The target is a putative glycerol-3-phosphate cytidyltransferase from Shewanella.

Target sequence: MSKKVLVVGVFDLFHRGHVEFLQKAAEFGDELIILINGDEMTEKYKRRPIYNEDDRAAILNSLACVSQVEVTNSFDIKPIIEKYGIDIIAHGDDWEHESYLAQIRCTPAYLDEQGVSLAYTQYHKSVSTSAILKQIKES

Starting binder: GQTIIIELYLLSKHKVIFEFPSDDAEIIRELFREVQEIMEKARNGEITAEEAEREIRRLVRELEERQQ

Folding the sequences together gives this model.
Amino acid sequence: MSKKVLVVGVFDLFHRGHVEFLQKAAEFGDELIILINGDEMTEKYKRRPIYNEDDRAAILNSLACVSQVEVTNSFDIKPIIEKYGIDIIAHGDDWEHESYLAQIRCTPAYLDEQGVSLAYTQYHKSVSTSAILKQIKES
Amino acid sequence: GQTIIIELYLLSKHKVIFEFPSDDAEIIRELFREVQEIMEKARNGEITAEEAEREIRRLVRELEERQQ
Repeated sequence: MSKKVLVVGVFDLFHRGHVEFLQKAAEFGDELIILINGDEMTEKYKRRPIYNEDDRAAILNSLACVSQVEVTNSFDIKPIIEKYGIDIIAHGDDWEHESYLAQIRCTPAYLDEQGVSLAYTQYHKSVSTSAILKQIKES
Repeated sequence: GQTIIIELYLLSKHKVIFEFPSDDAEIIRELFREVQEIMEKARNGEITAEEAEREIRRLVRELEERQQ
């Protein structure tokens, strides 16, 4: 069976660090599905993205390692897990166990029931959205 | 090289967490495939959560050795 990897994120001001993370996540399975947080959802917990959701999706869809991109405005990712039959959820190395599960509205019991593993990658970020924004503001 | 941290749950409440070298994509895919088979055995009642964890840790050691 094809193993499907899910990555959830904003991916604003797309940069090489995003590429490196996604390429690593794609190695965990056969298909990489990306769920991006929509503009209105993102504004509720941080700030409205600089690139709107359609532009962010278009950029991600152009990557060879990406199989599917979907936009969501819901914090609950369970429908996406079930829709695609997700096997692995990949996340960055800044994770906190209970905080992350609550953020995506999942429980240990739910993940076990769906056969989902969590993979947290320790990767080198060569660039970040925050650093880009800081550089722009100080230019 | 790089490592990843893998977290999974057996029988709703038995957490297993470990690090694994992420240098070889084929070995990583094999790890996830075999781990999911072990998880399924536990869900099906073929083995206990404790037995499944022991199988996973043995698998991890075997695959780590193949990367060296």

All structures and effects described here come from comparing computed models, and none was measured.

The first round was S12I, which was computed to be strongly negative for binding compared with the starting design. Binder S12 sat in the loop after the first strand, resting against target A109 while its backbone hydrogen bonded to target D112. With isoleucine there, the complex could not be modelled reliably, so there were no new contacts to inspect. A bulky, beta-branched side chain may have been too much for the space beside A109, or may have disfavored the shape of the loop. The starting design remained the baseline.

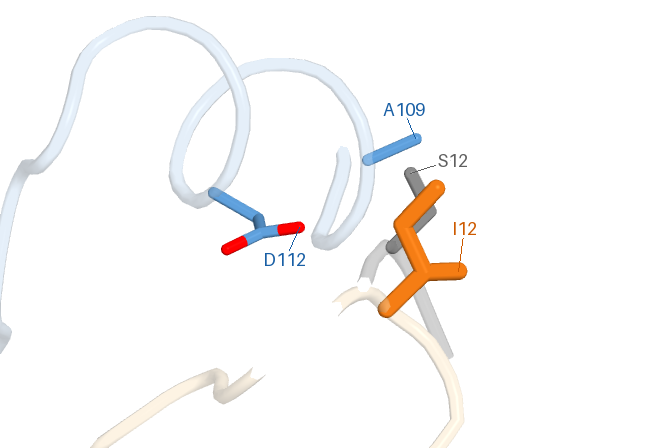
S12I near target A109 and D112, with the old side chain in gray, the new one in orange and the target's residues in blue. Only one of the repeated predictions is pictured each time, with dashes for its possible hydrogen bonds; the text counts only contacts that most of the models share.

The next swap, F32W, greatly weakened predicted binding. F32 projected from the binder's first helix onto target F28, I88, S117 and A119, a mostly hydrophobic patch well suited to a phenyl ring. The tryptophan version had no dependable placement on the target. Both residues are aromatic, but an indole is larger and carries a polar NH, so I would suspect a poorer fit to that patch. Phenylalanine stayed.

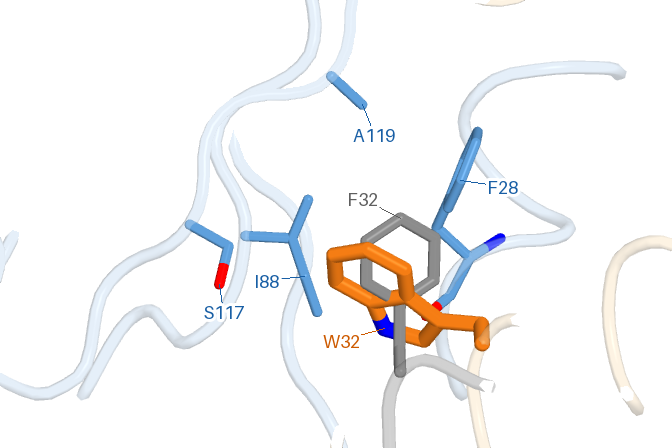
F32W with target F28, I88, S117 and A119.

Once L11E was introduced, the predicted interaction persisted essentially unaltered. This binder loop position hydrogen bonded to target D112 through its backbone, and glutamate did so just as leucine had. An acid near an aspartate might look risky, but the side chain was not making the contact. Elsewhere, binder Q2 and Q36 picked up contacts with target K24 and S117 respectively, while binder I4 lost target T121 and binder E7 lost target H97. The swap was not kept.

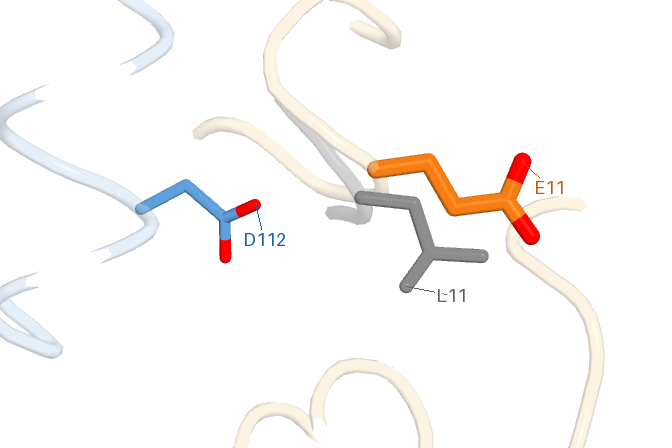
L11E beside target D112.

Swapped into the baseline, P21R boosted predicted binding. Position 21 lay on the binder's second strand, and neither proline nor arginine had a consistent contact with the target. The differences appeared elsewhere. Binder R29 moved its hydrogen bond from the backbone of target E27 to that of G29 and formed a salt bridge with target D30. Binder I4 lost its packing on target T121, and binder Q36 lost its hydrogen bond to target K3.

The benefit was therefore probably indirect. Proline restricts the backbone and has no amide hydrogen to donate, so replacing it may have let the binder settle differently, although the contacts did not establish that. P21R became part of the baseline.

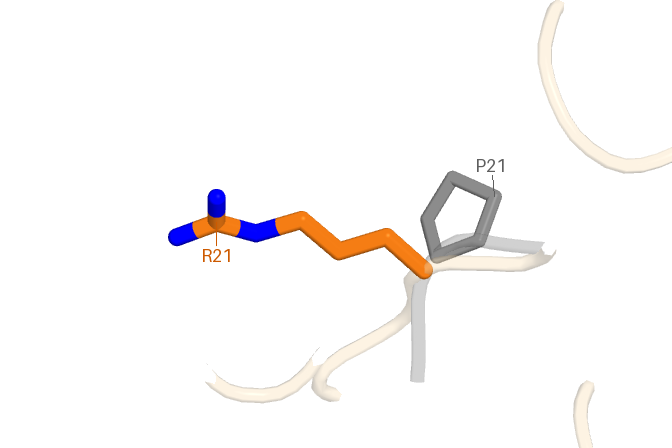
P21R, with no target residue close enough to be drawn.

Under Q2N, the predicted affinity did not move appreciably. In this baseline, Q2 at the start of the binder's first strand only grazed target K24 and the stretch from T121 to H124. Asparagine has the same amide on a shorter arm, and it brushed K24 alone. Giving up such light contacts apparently cost little, and glutamine was retained.

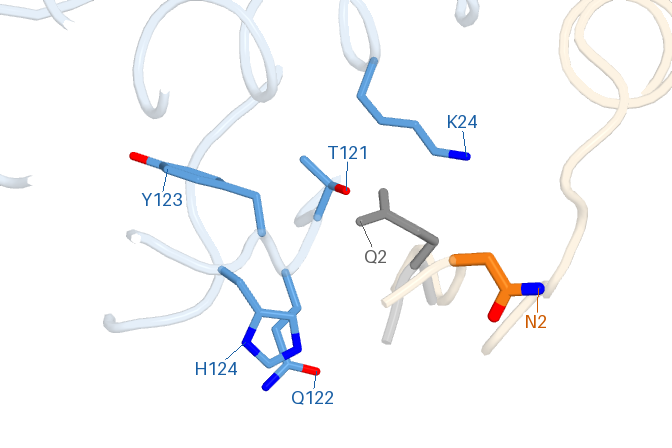
Q2N with target K24, T121, Q122, Y123 and H124.

Computed against the baseline, L11Q came out positive for binding. The backbone hydrogen bond from position 11 to target D112 was present before and after, and glutamine added no contact of its own. However, neighboring binder S12 gained a backbone-to-backbone hydrogen bond with target A109, and binder R43 began to pack on target E113, while binder E7 stopped packing on target H97.

The loop may have seated better against the target helix carrying A109, D112 and E113. Simply removing a greasy leucine could not be the whole explanation, since glutamate had done that with no predicted benefit. L11Q was carried forward alongside P21R.

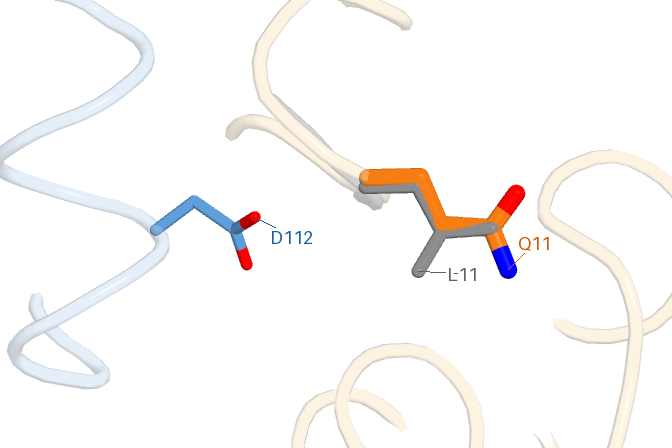
L11Q beside target D112.

F32W, tried on this updated baseline, sharply weakened predicted binding. This time the model gave a pose to examine. Phenylalanine had packed on target F28, I88 and A119, and tryptophan reached all of those plus S117. Binder Y9 also gained packing on target L118.

The losses were at the binder's N-terminus, where G1 and Q2 gave up hydrogen bonds to target K24, and Q2 another to target E27. The larger ring may have shifted the binder, but those losses need not have been the cause of the drop. Touching more of the target evidently did not mean fitting it better, and the swap was discarded.

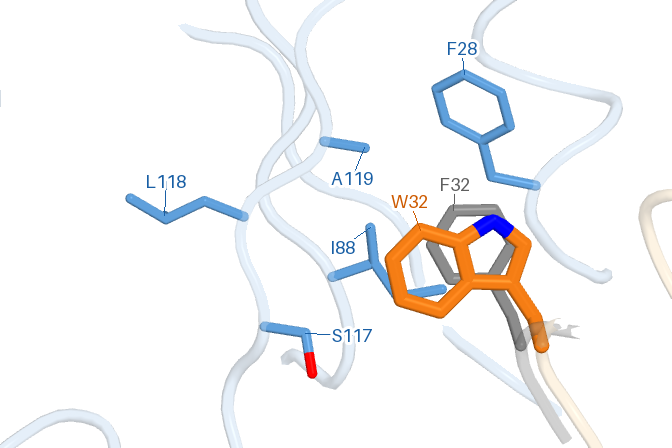
F32W among target F28, I88, S117, L118 and A119.

With A25P introduced, the modelled interaction held at about the same strength. Binder A25, near the start of the first helix, packed on target E27, and proline did likewise. Proline is often tolerated in a helix's first turn, where its missing amide hydrogen matters little.

Binder I4 gained packing on target K24, while binder G1 and Q2 lost their contacts with that residue. Those N-terminal contacts could thus go at little cost, which made them an unlikely sole explanation for the tryptophan result. The baseline kept alanine.

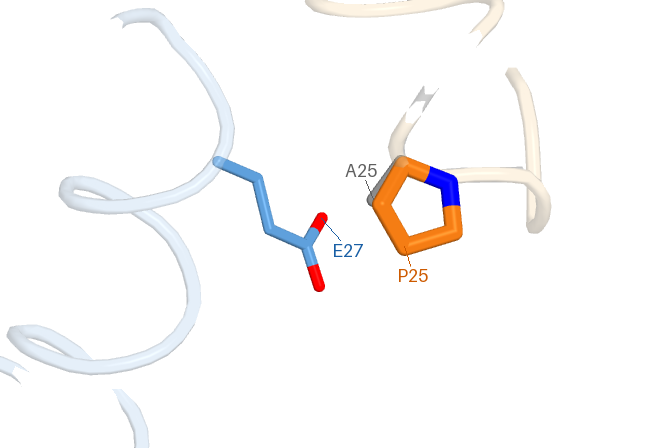
A25P against target E27.

Placed into the baseline, Q36H boosted predicted binding. Position 36 lay one turn along the binder's helix from F32. Glutamine had hydrogen bonded to the backbones of target D87 and G115. Histidine kept the bond to G115, made another to target S117, and packed against target K3, D87, I88 and V116.

An imidazole offers a flat face for packing as well as nitrogens for hydrogen bonding, which plausibly suited this partly polar, partly hydrophobic site better than a flexible amide. The gain came even though binder R29 lost its salt bridge to target D30, so that pairing did not appear essential. Q36H joined P21R and L11Q in the baseline.

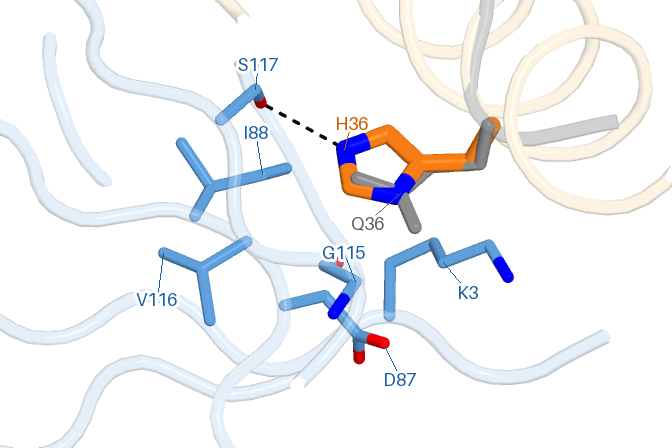
Q36H with target K3, D87, I88, G115, V116 and S117.

Under E7N, the computed affinity stayed roughly where it was. Binder E7 belonged to the first strand, which ran along the target's strand from S117 to Q122. It made a backbone-to-backbone hydrogen bond with target L118, packed on that residue, and hydrogen bonded to target Y120. The shorter asparagine kept both interactions with L118 but lost the bond to Y120. That suggested the strand pairing mattered more here than the reach or charge of glutamate. The swap was not adopted.

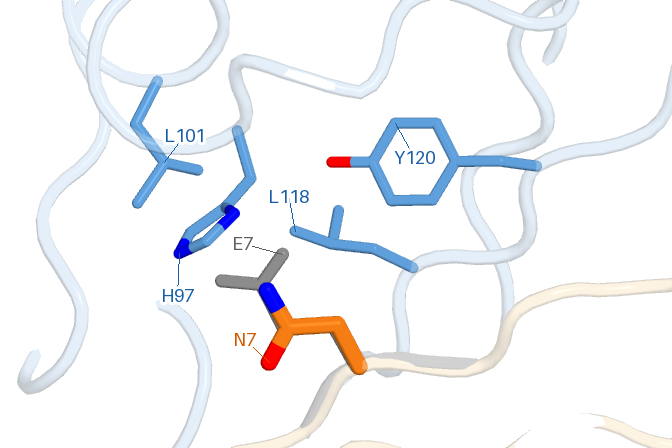
E7N with target H97, L101, L118 and Y120.

G1E, compared with the baseline, was computed to be flat for binding. The binder's terminal glycine had a backbone hydrogen bond to target K24, whereas glutamate found no lasting contact, despite the opposite charge on that lysine. Binder Q2 also lost its contacts with target K24 and its hydrogen bond to target E27. Meanwhile binder I4 packed on K24, and the backbone of binder S22 hydrogen bonded to it. This end of the interface seemed able to trade one arrangement for another, and glycine stayed.

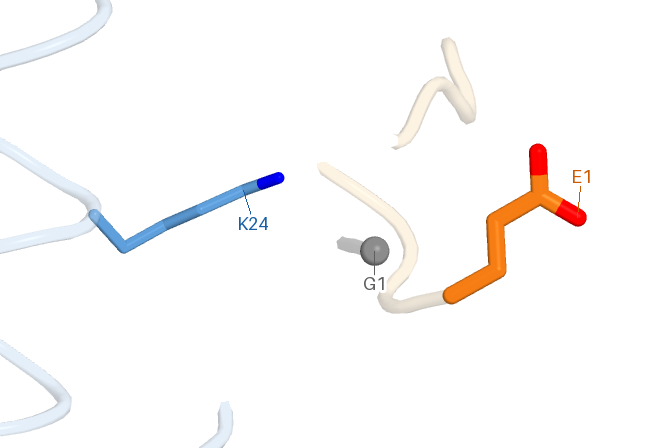
G1E near target K24.

S12G had no real effect on predicted binding. Glycine gave up the serine's packing on target A109 but preserved the backbone hydrogen bond to target D112. Set beside the large penalty for isoleucine on the starting design, this suggested that position 12 needed to stay small or keep its backbone unstrained, with the serine side chain itself contributing little. The baseline was unchanged.

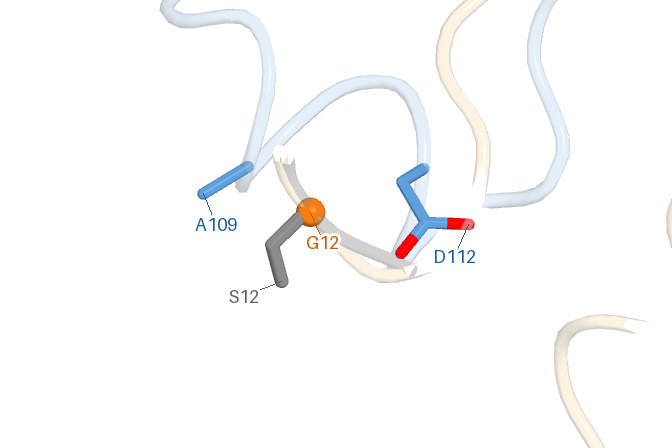
S12G with target A109 and D112.

Once K15N was in place, the predicted interaction carried on much as before. Position 15, on the binder's second strand, had no persistent target contact as either lysine or asparagine, so removing the positive charge broke no pairing across the interface. The hydrogen bond from binder G1 to target K24 dropped out, again at no evident cost. Lysine was retained.

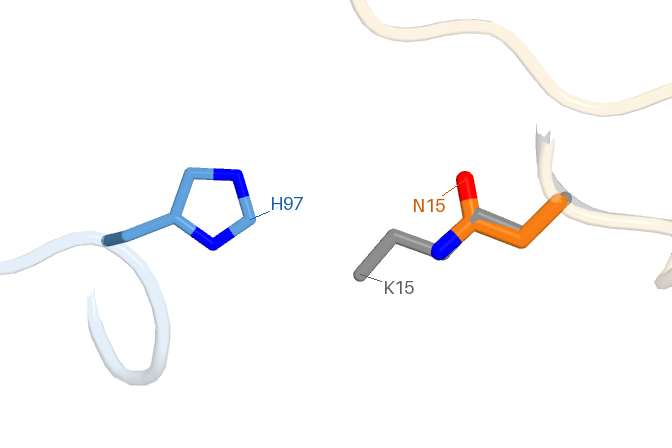
K15N with target H97.

Swapped into the baseline, F32K severely impaired predicted binding. Phenylalanine had been covering target F28, I88 and A119, and with lysine the model no longer placed the binder with any confidence. The likely reason was that a flexible, charged side chain could not replace a ring on that nonpolar surface, and burying its amine would carry a desolvation penalty. The swap was rejected.

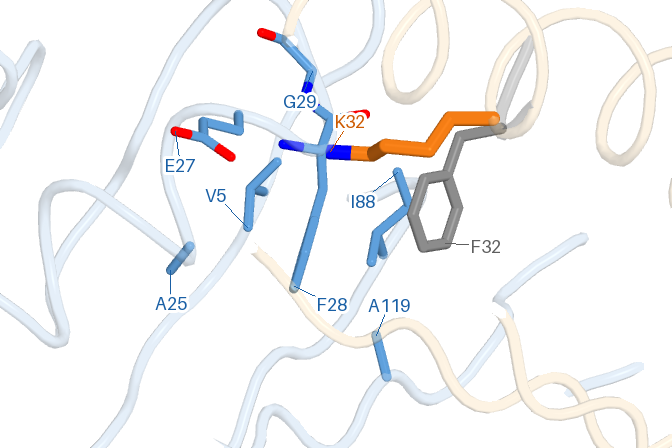
F32K laid onto the earlier design's pose, with target V5, A25, E27, F28, G29, I88 and A119.

Under F32W, now in the presence of H36, the predicted affinity moved downward, plainly though less steeply than in the earlier attempts. Tryptophan packed on the same target residues as phenylalanine: F28, I88 and A119. Around it, binder R29 lost its packing on target G29, binder H36 lost its hydrogen bond to the backbone of target G115, and binder G1 lost its bond to target K24.

R29 and H36 flanked position 32 on the same face of the helix, so the bigger ring may have nudged that face out of place. Together with the lysine result, this pointed to a site that was selective for both size and hydrophobicity. F32 stayed.

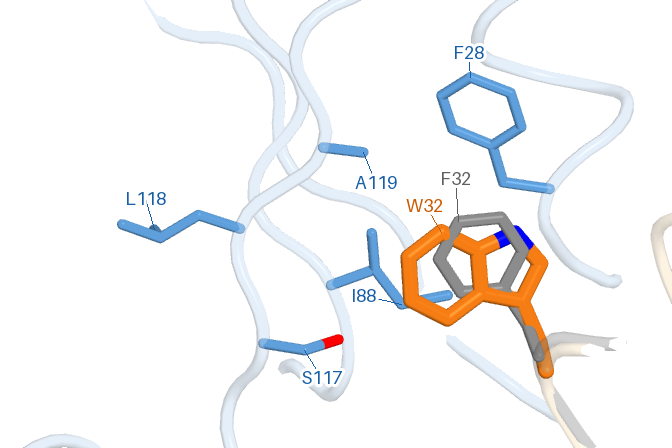
F32W with target F28, I88, S117, L118 and A119.

Computed against the baseline, Q11K was about neutral for binding. Lysine preserved the backbone hydrogen bond to target D112 and formed no salt bridge with it. Leucine, glutamate, glutamine and lysine had all made that same backbone contact, and neither charge had improved on the residue it replaced. The contacts did not reveal why glutamine had beaten leucine when glutamate had not. Q11 was kept.

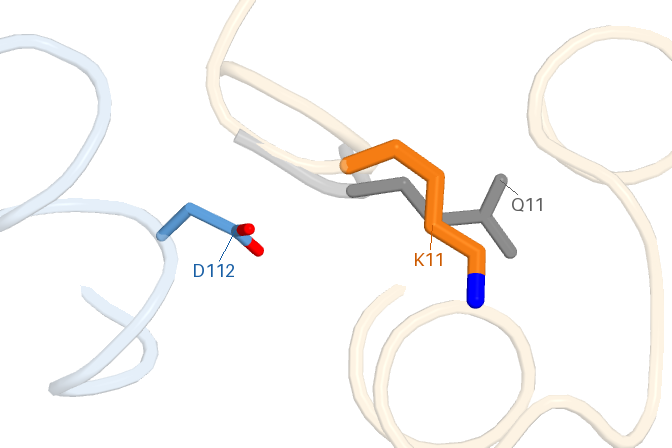
Q11K beside target D112.

I17M left predicted binding essentially unchanged. Isoleucine, on the binder's second strand, had no regular contact with the target, while the longer, more flexible methionine reached target H97 and packed on it. Binder G1 lost its hydrogen bond to target K24. Binder E7 had earlier lost its own packing on H97 without any overall penalty, so that histidine seemed to offer little as an anchor. The swap was not carried forward.

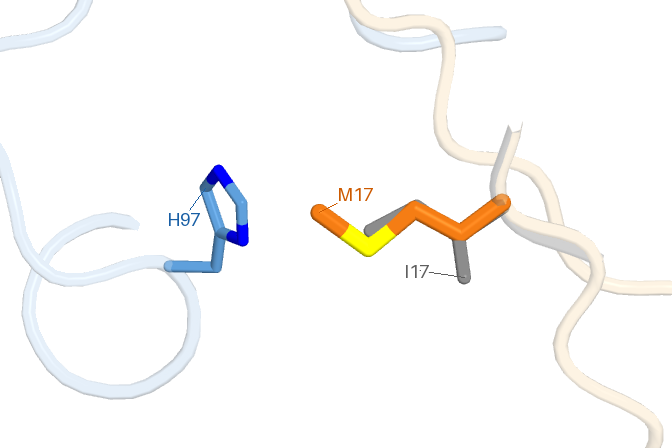
I17M with target H97.

Once Q2E was introduced, the modelled interaction remained about as strong as before. In this baseline, binder Q2 packed on target K24 and F28 and hydrogen bonded to the backbone of K24 as well as to target E27 and T121. Glutamate replaced all of that with a hydrogen bond to target H124, perhaps because it could no longer donate hydrogen bonds through its side chain. Binder I4 gained packing on target K24 and lost it on A119, and binder G1 lost its bond to K24. So much rearrangement for so little effect again suggested an adaptable N-terminus, and glutamine stayed.

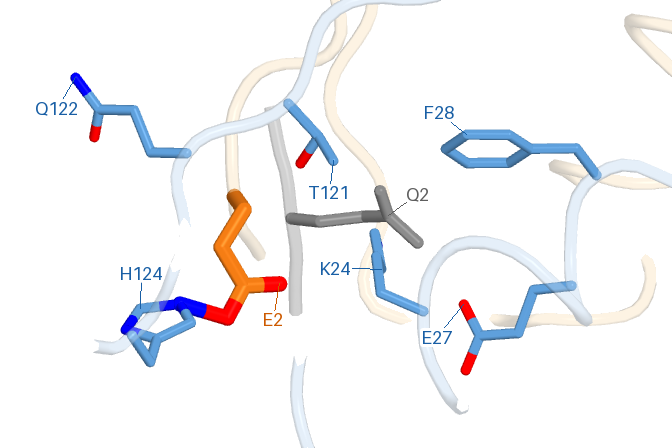
Q2E with target K24, E27, F28, T121, Q122 and H124.

The best design overall carried P21R, L11Q and Q36H. It was predicted to bind far better than the starting design, and its interface was modelled with confidence.

Final binder: GQTIIIELYLQSKHKVIFEFRSDDAEIIRELFREVHEIMEKARNGEITAEEAEREIRRLVRELEERQQ

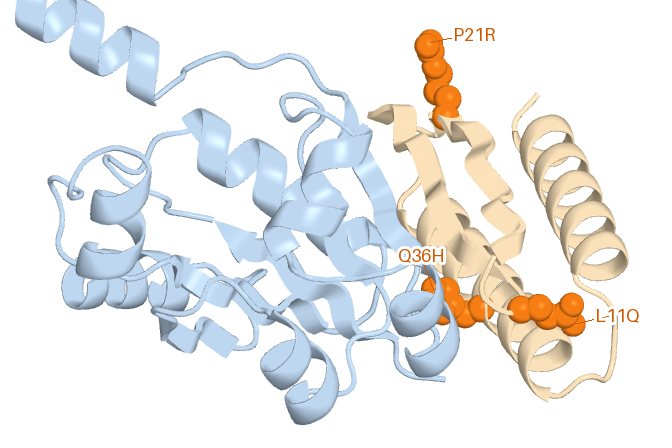
The final complex, with the target in pale blue, the binder in pale orange and the side chains that differ from the start as orange spheres.

For this target, the predictions favored a binder that paired a strand with the target's own and laid a helix alongside it. The backbones of binder T3, I5 and E7 bonded to target Q122, Y120 and L118 respectively. Binder I4 packed on target F28 and A119, and binder Y9 on target L101, P108 and L111. Neither I4 nor Y9 was varied, so the case for hydrophobic side chains there rested on modelled contacts alone, as it did for binder I28 against target E27 and F28 and binder M39 against target G115 and S117.

On the helix, the clearest preferences were phenylalanine at 32, covering target F28, I88 and A119, and histidine at 36, combining packing with hydrogen bonds to target G115 and S117. In the loop, the predictions favored keeping the backbone bonded to target D112, with glutamine at 11 (lysine did about as well) and a small serine or glycine at 12. Arginine was preferred over proline at 21, apparently for indirect reasons.

Binder positions 1, 2, 7, 15, 17 and 25 tolerated the swaps tried but gained nothing from them. The things to avoid, going by the predictions, were a bulky branched residue such as isoleucine at 12, and either a larger ring or a charged side chain such as lysine at 32.